# Minibinder edits against a FidL-like protein from Vibrio cincinnatiensis

The binder covered an exposed strand edge and the neighbouring sheet face of its target, a FidL-like putative membrane protein from Vibrio cincinnatiensis. The starting 64-residue design paired its first strand with that edge and laid a helix across the face. All structures and binding effects here were computed, and none was measured experimentally.

Target sequence: MNNVKFGLSLVATCSASIMAGYLYYQSTIYFSDSCRTTLNYITEQNNEKFSMDVDFVITFHKDQKGSIYISGKSELNGHQAFINKRQDFSYQHIDKRNYSIEIEKVTSLYNDNLEEEFIYHYAPTLALGNTRHLSFEKIASNTLLLSNRHTPMVTCVKDK

Starting binder: SRITMQQPLTPTATTRLEQEFDPDTGYLLGVILRVEDARPEDAEAVREFARHVREAALRMLAEQ

A model of the two together, with the target as the first chain:
Amino acid sequence: MNNVKFGLSLVATCSASIMAGYLYYQSTIYFSDSCRTTLNYITEQNNEKFSMDVDFVITFHKDQKGSIYISGKSELNGHQAFINKRQDFSYQHIDKRNYSIEIEKVTSLYNDNLEEEFIYHYAPTLALGNTRHLSFEKIASNTLLLSNRHTPMVTCVKDK
Amino acid sequence: SRITMQQPLTPTATTRLEQEFDPDTGYLLGVILRVEDARPEDAEAVREFARHVREAALRMLAEQ
Repeated sequence: MNNVKFGLSLVATCSASIMAGYLYYQSTIYFSDSCRTTLNYITEQNNEKFSMDVDFVITFHKDQKGSIYISGKSELNGHQAFINKRQDFSYQHIDKRNYSIEIEKVTSLYNDNLEEEFIYHYAPTLALGNTRHLSFEKIASNTLLLSNRHTPMVTCVKDK
Repeated sequence: SRITMQQPLTPTATTRLEQEFDPDTGYLLGVILRVEDARPEDAEAVREFARHVREAALRMLAEQ
């Protein structure tokens, strides 16, 4: 057998195995499905009461991007507003369960009339505004917990 | 100030998390986690969620 042909065959096989291992690893730390939850969020401070009753749908796309759909109702001191927003984001794995998330675009959808400033001010836990570090952890077979440093944020349930 | 969050954990179980903060200092004063309608098969999810709540509270206390 020609030593050059044997050597080239070994290199090709090793390269394919490394690539397969790399692609497998990528598939274990990034997502490409969707999950959803409902959230009732209430903040009481400074004689103000803000509340939100919203549905979250988080769709993870390939290419380390995703979209968060937030729809529902909010109320501040008796004044109601509707929320219907899509937040397009990118994310990158840092280590273990930690990810860096950047909101690339926020789009107001049909009937949305809640200003983003209200979310940032009264419900910063739900606003993914600037670059953030979040923990993504599977806590049940179909449930992904998104949390920040100070609180669990969203329990996102995947469809089967 | 007080923050209350309520959301499903599993198809049957619901969580209610309340966090109380001192209005003058912003320090964490208390945390209450209530889990309703959990079934035996939800035990792991409940344990993991409670662990996250506990660890987050301990981090906030250490930073005060």

Each step edited the parent sequence, the best binder up to that point, and was compared with it.

## Step 1

R2→Y, I3→W, M5→N and V53→I were predicted to weaken binding. The binder adopted a different pose: Y2 paired with target I42 instead of E44, losing the salt bridge. W3 reached more hydrophobic surface and N5 hydrogen-bonded to target T37, T38 and T155, but these gains apparently did not offset the rearrangement.

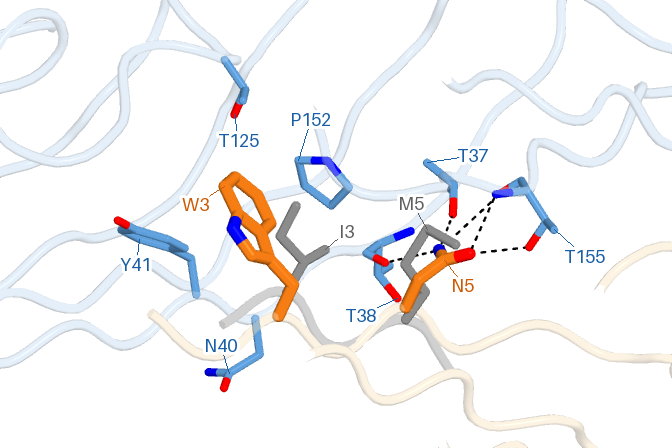
M5→N and I3→W near target T37, Y41 and T155, with the old binder laid onto the new pose (old side chains gray, new orange, target residues blue). These views use one predicted model apiece and draw its polar contacts as dashes; the text follows the consensus of the predictions, so the two can differ.

## Step 2

With Q6→E and Q19→V, the modelled interaction got weaker. E6 kept the backbone hydrogen bond to target N40, while V19 lost a faint contact with target H150 and T151. These small differences did not clearly explain the result.

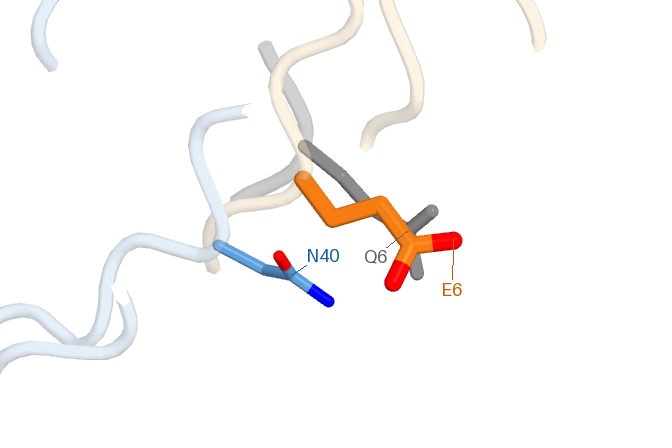
Q6→E beside target N40.

## Step 3

The predicted effect of S1→A, R2→G, L17→Q and A45→R was negative. Glycine could not retain the salt bridge to target E44, and its flexibility may have loosened the strand. A1 only grazed target Q45, and R45 found no lasting partner.

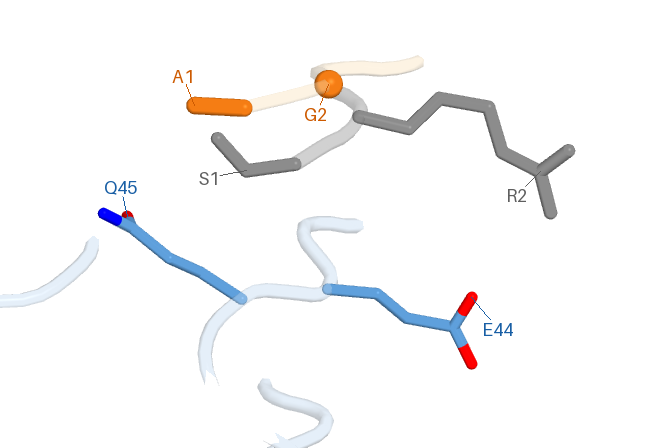
R2→G and S1→A beside target E44 and Q45.

## Step 4

L9→R with L17→V was predicted to be severely damaging. No reliable binding pose emerged. L9 had made a backbone hydrogen bond to target T143 and L17 had brushed T151 and P152, contacts too modest to explain the loss.

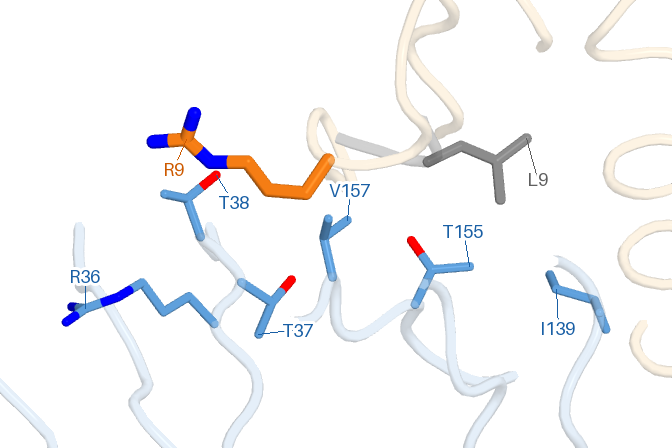
L9→R near target R36, T38 and V157.

## Step 5

E48→D and F49→Y were predicted to be tolerated, with essentially no change, and were not kept. D48 still lay near the like charge of target E137. Y49 covered target L145, P152 and T155 as phenylalanine had, suggesting that the ring mattered and the hydroxyl added little.

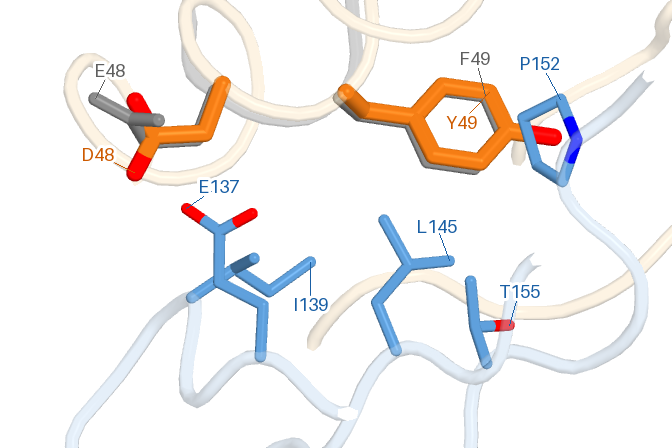
F49→Y and E48→D near target E137, L145 and P152.

## Step 6

Q19→R and M60→D were predicted to strengthen binding, and both entered the parent sequence. Where glutamine had made only glancing contact, the longer R19 hydrogen-bonded to target T125 and rested on T151. D60 stayed against target H150 and added a hydrogen bond that methionine had not made. Either polar contact could have contributed.

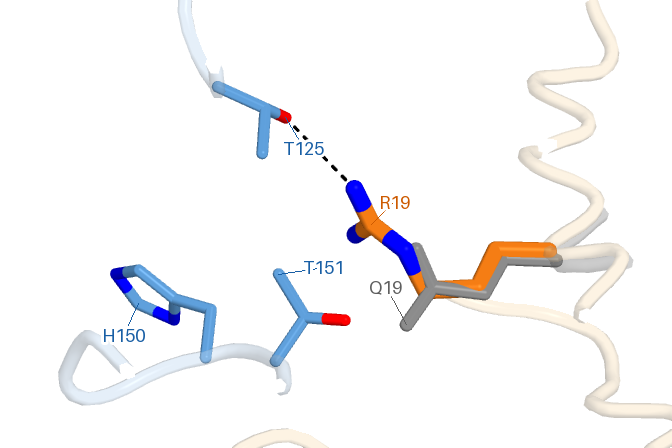
Q19→R near target T125, H150 and T151.

## Step 7

The variant with I3→F and R51→L was predicted to bind more weakly. Binder residue 3 moved from target Y41 to T43, and L51 gave up the salt bridge to target E137. Binder F49 and V53 also left target P152, so both strand and helix may have been less well seated.

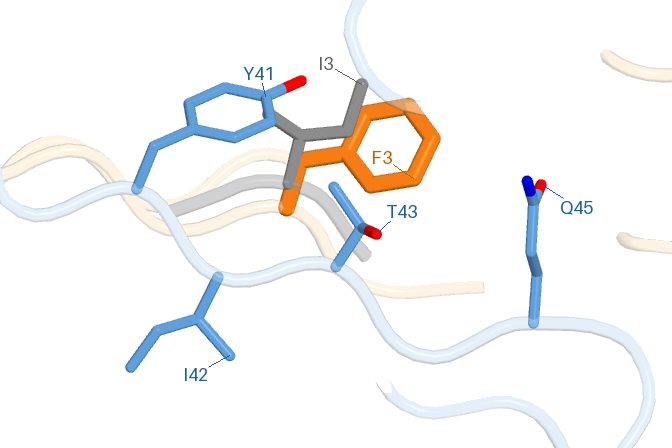
I3→F near target Y41 and T43.

## Step 8

For I3→L and T10→S, the predicted effect was strongly negative. Although both edits were conservative, the binder had no dependable pose. I3 had rested on target Y41, whereas T10 was peripheral. Isoleucine's β-branching may have supported the strand, but neither edit was tested alone.

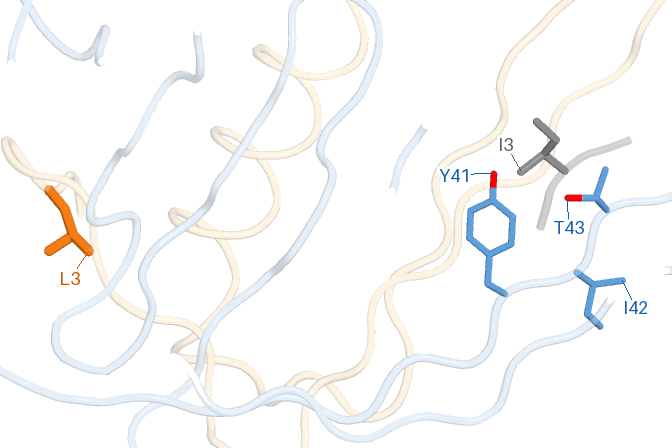
I3→L near target Y41 and T43, with the variant laid onto the parent's pose.

## Step 9

Q7→R and L9→N were predicted to weaken binding greatly, leaving no well-defined complex. Q7 had lain against target L39 and V154 while hydrogen-bonding to T155 and the M153 backbone. A longer, charged arginine plausibly fitted poorly there, though L9 had also been replaced in step 4, with a similar outcome.

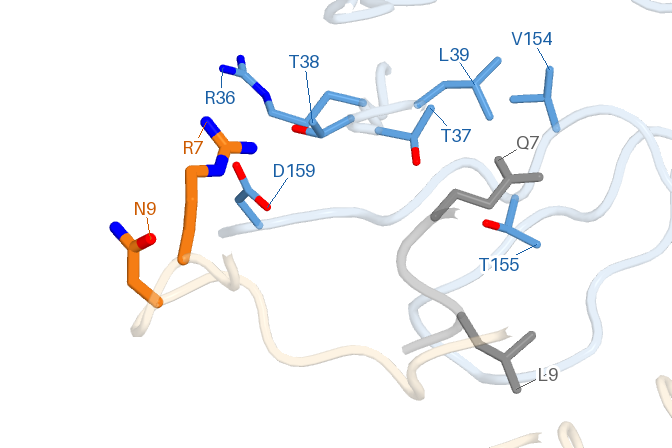
Q7→R and L9→N near target L39, V154 and T155, with the variant laid onto the parent's pose.

## Step 10

After T10→F, R19→T, R59→E and E63→I, the modelled interaction got much weaker. F10 reached target A140, but the other edits removed hydrogen bonds to target T125 and the R149 backbone, along with the salt bridge to R149. The pose shifted, and binder R2 paired with target I42 instead of E44, as residue 2 had in step 1.

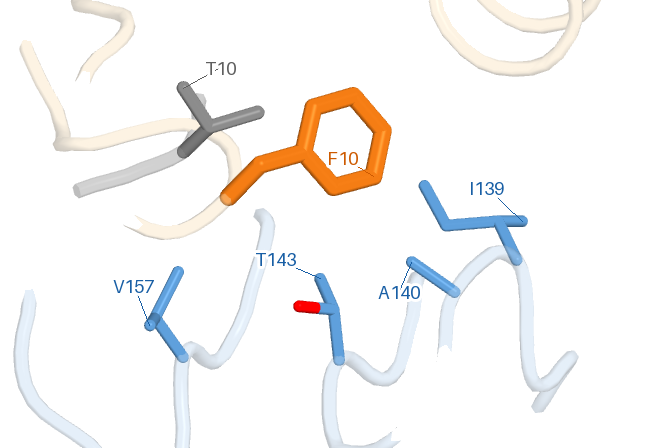
T10→F near target I139, A140 and T143.

## Step 11

S1→N, E44→I, A45→L and A56→Y were predicted to be advantageous, and all joined the parent sequence. A56 had touched only target H150, whereas the broad ring of Y56 spread across S147 and R149–P152. L45 turned a marginal contact with target I139 and A140 into hydrophobic packing. N1 stayed on target Q45, and I44 had no consistent partner. The added packing probably outweighed the hydrogen bonds that binder Q7, P8 and L9 lost.

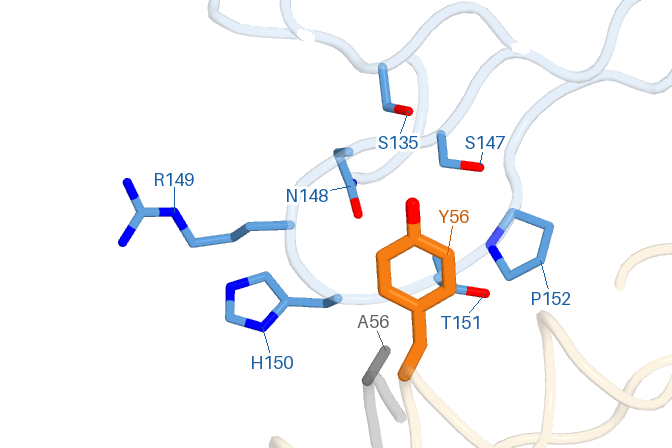
A56→Y near target S147, R149, H150 and P152.

## Step 12

R19→K and R59→N were predicted to be damaging. Lysine kept the charge but only skimmed target T151, and the shorter N59 lost the hydrogen bond to the target R149 backbone. Arginine's reach and flat guanidinium group may have suited both sites.

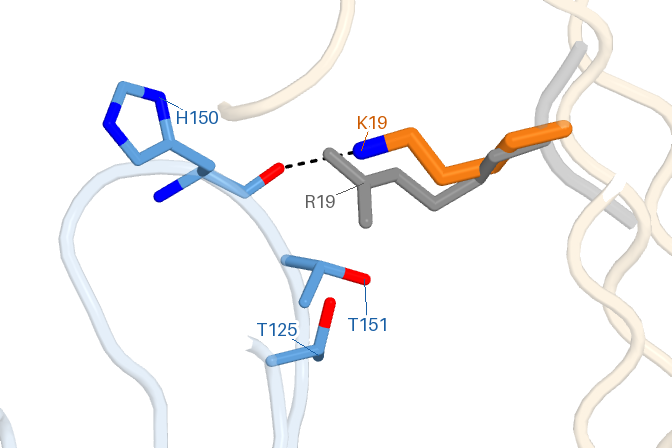
R19→K near target T125, H150 and T151.

## Step 13

With R2→N and Y56→R, the binder was predicted to bind far more weakly, and it could not be placed reliably. The edits removed both the charge that paired with target E44 and the ring covering R149–P152. Their separate costs were unresolved.

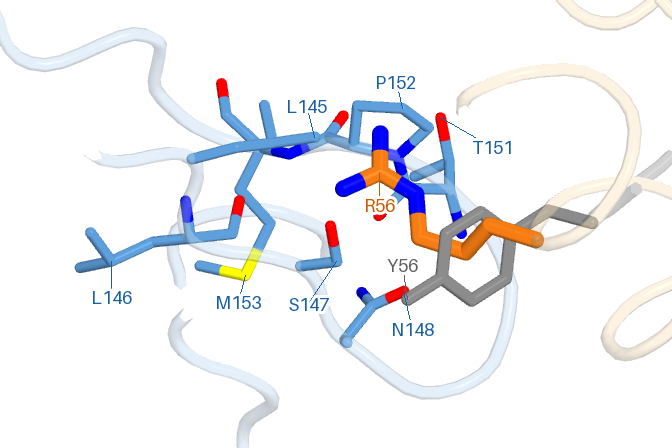
Y56→R near target S147, T151 and P152, with the variant laid onto the parent's pose.

## Step 14

N1→L, I3→H, T4→V and Q6→N had a large negative predicted effect. Strand pairing survived, and H3 and N6 even added hydrogen bonds to target Y41 and N40. However, binder M5, L45 and F49 lost their packing against target T125, A140 and P152, respectively, which may have mattered more.

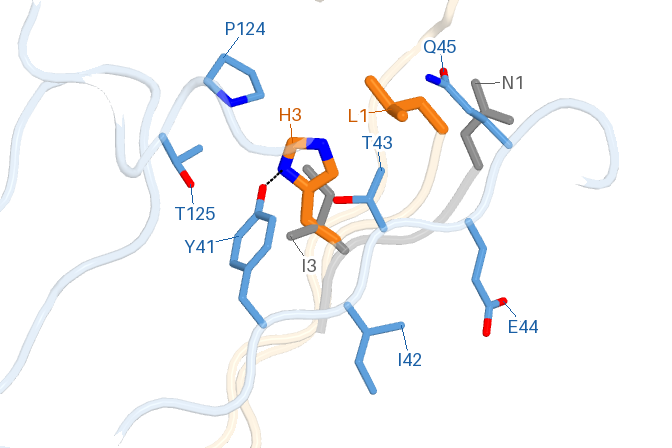
I3→H and N1→L near target Y41, T43 and Q45.

## Step 15

The modelled interaction became far weaker with R2→K, L17→F, R19→W and V53→I. K2 kept its backbone bond to target E44 but not the salt bridge. F17, W19 and I53 all pressed on target P152 while binder F49 lost that contact, suggesting crowding around the proline.

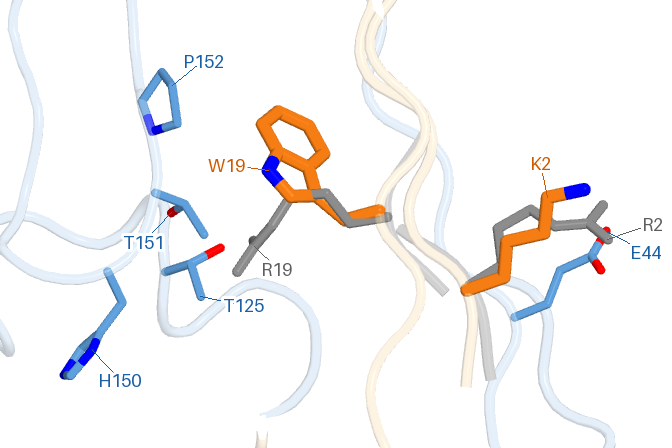
R2→K and R19→W near target E44, T151 and P152.

## Step 16

N1→S, F49→Y, Y56→S and D60→M were predicted to weaken binding. S56 retained only target H150 from the tyrosine's footprint, and M60 lost the hydrogen bond to that histidine. S1 and Y49 kept their predecessors' contacts, making positions 56 and 60 the likelier causes.

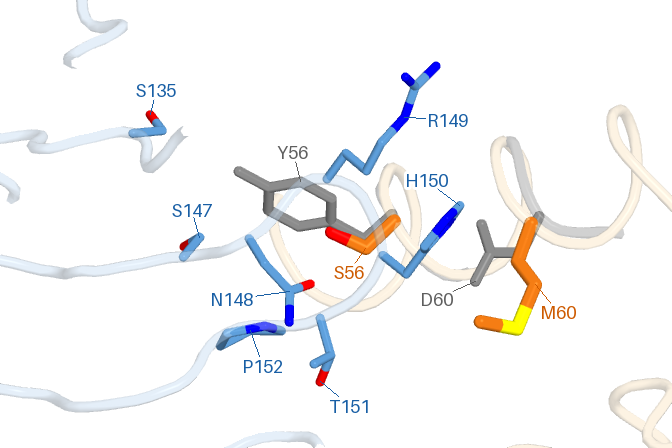
Y56→S and D60→M near target R149, H150 and P152.

## Step 17

The predicted effect of N1→G and Y56→A was negative. G1 scarcely met target Q45, and A56 only grazed target R149–T151. As with serine, a small residue at 56 left much of the patch uncovered, although the glycine may have shared the cost.

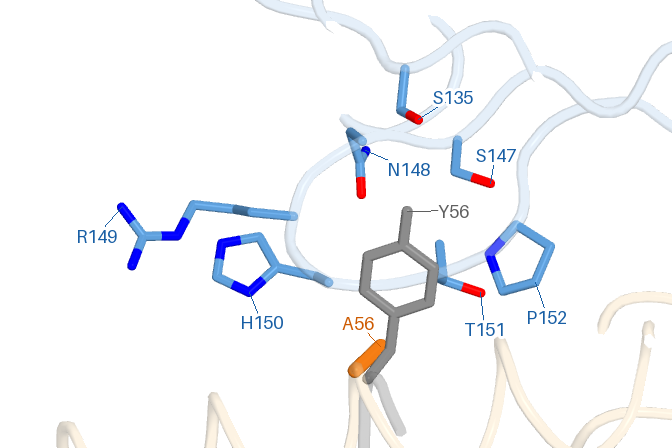
Y56→A near target R149, H150 and T151.

## Final design

The best design came from step 11 and carried S1→N, Q19→R, E44→I, A45→L, A56→Y and M60→D. It was predicted to bind far more tightly than the starting design, with a confidently modelled interface.

Final binder: NRITMQQPLTPTATTRLEREFDPDTGYLLGVILRVEDARPEDAILVREFARHVREYALRDLAEQ

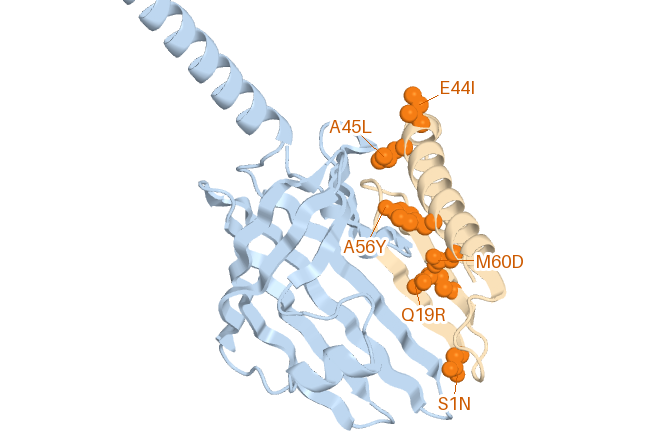
The final complex, with the target pale blue, the binder pale orange and side chains differing from the start as orange spheres.

## What the predictions favor

Because edits came in groups, these preferences are inferences. Along the edge, the predictions favor binder residues 2, 4 and 6 pairing with target E44, I42 and N40. They favor arginine at 2 for the salt bridge, isoleucine at 3 against target Y41, and glutamine at 7 for bonding to the target M153 and T155 backbone.

Across the face, they favor leucine at 45 on target I139 and A140, an aromatic ring at 49 on L145 and P152, and tyrosine at 56 over S147 and R149–P152. Binder H52, bonded to target E137, and V53, on target P152, also belonged to this interface, though H52 was never varied. At the rim, they favor arginine at 19 and 59 and aspartate at 60, facing target T151, R149 and H150, respectively.

The predictions argue against shifting the strand register, crowding target P152, placing small or charged residues at binder position 56, and assuming that conservative swaps at 2, 3 or 19 are harmless.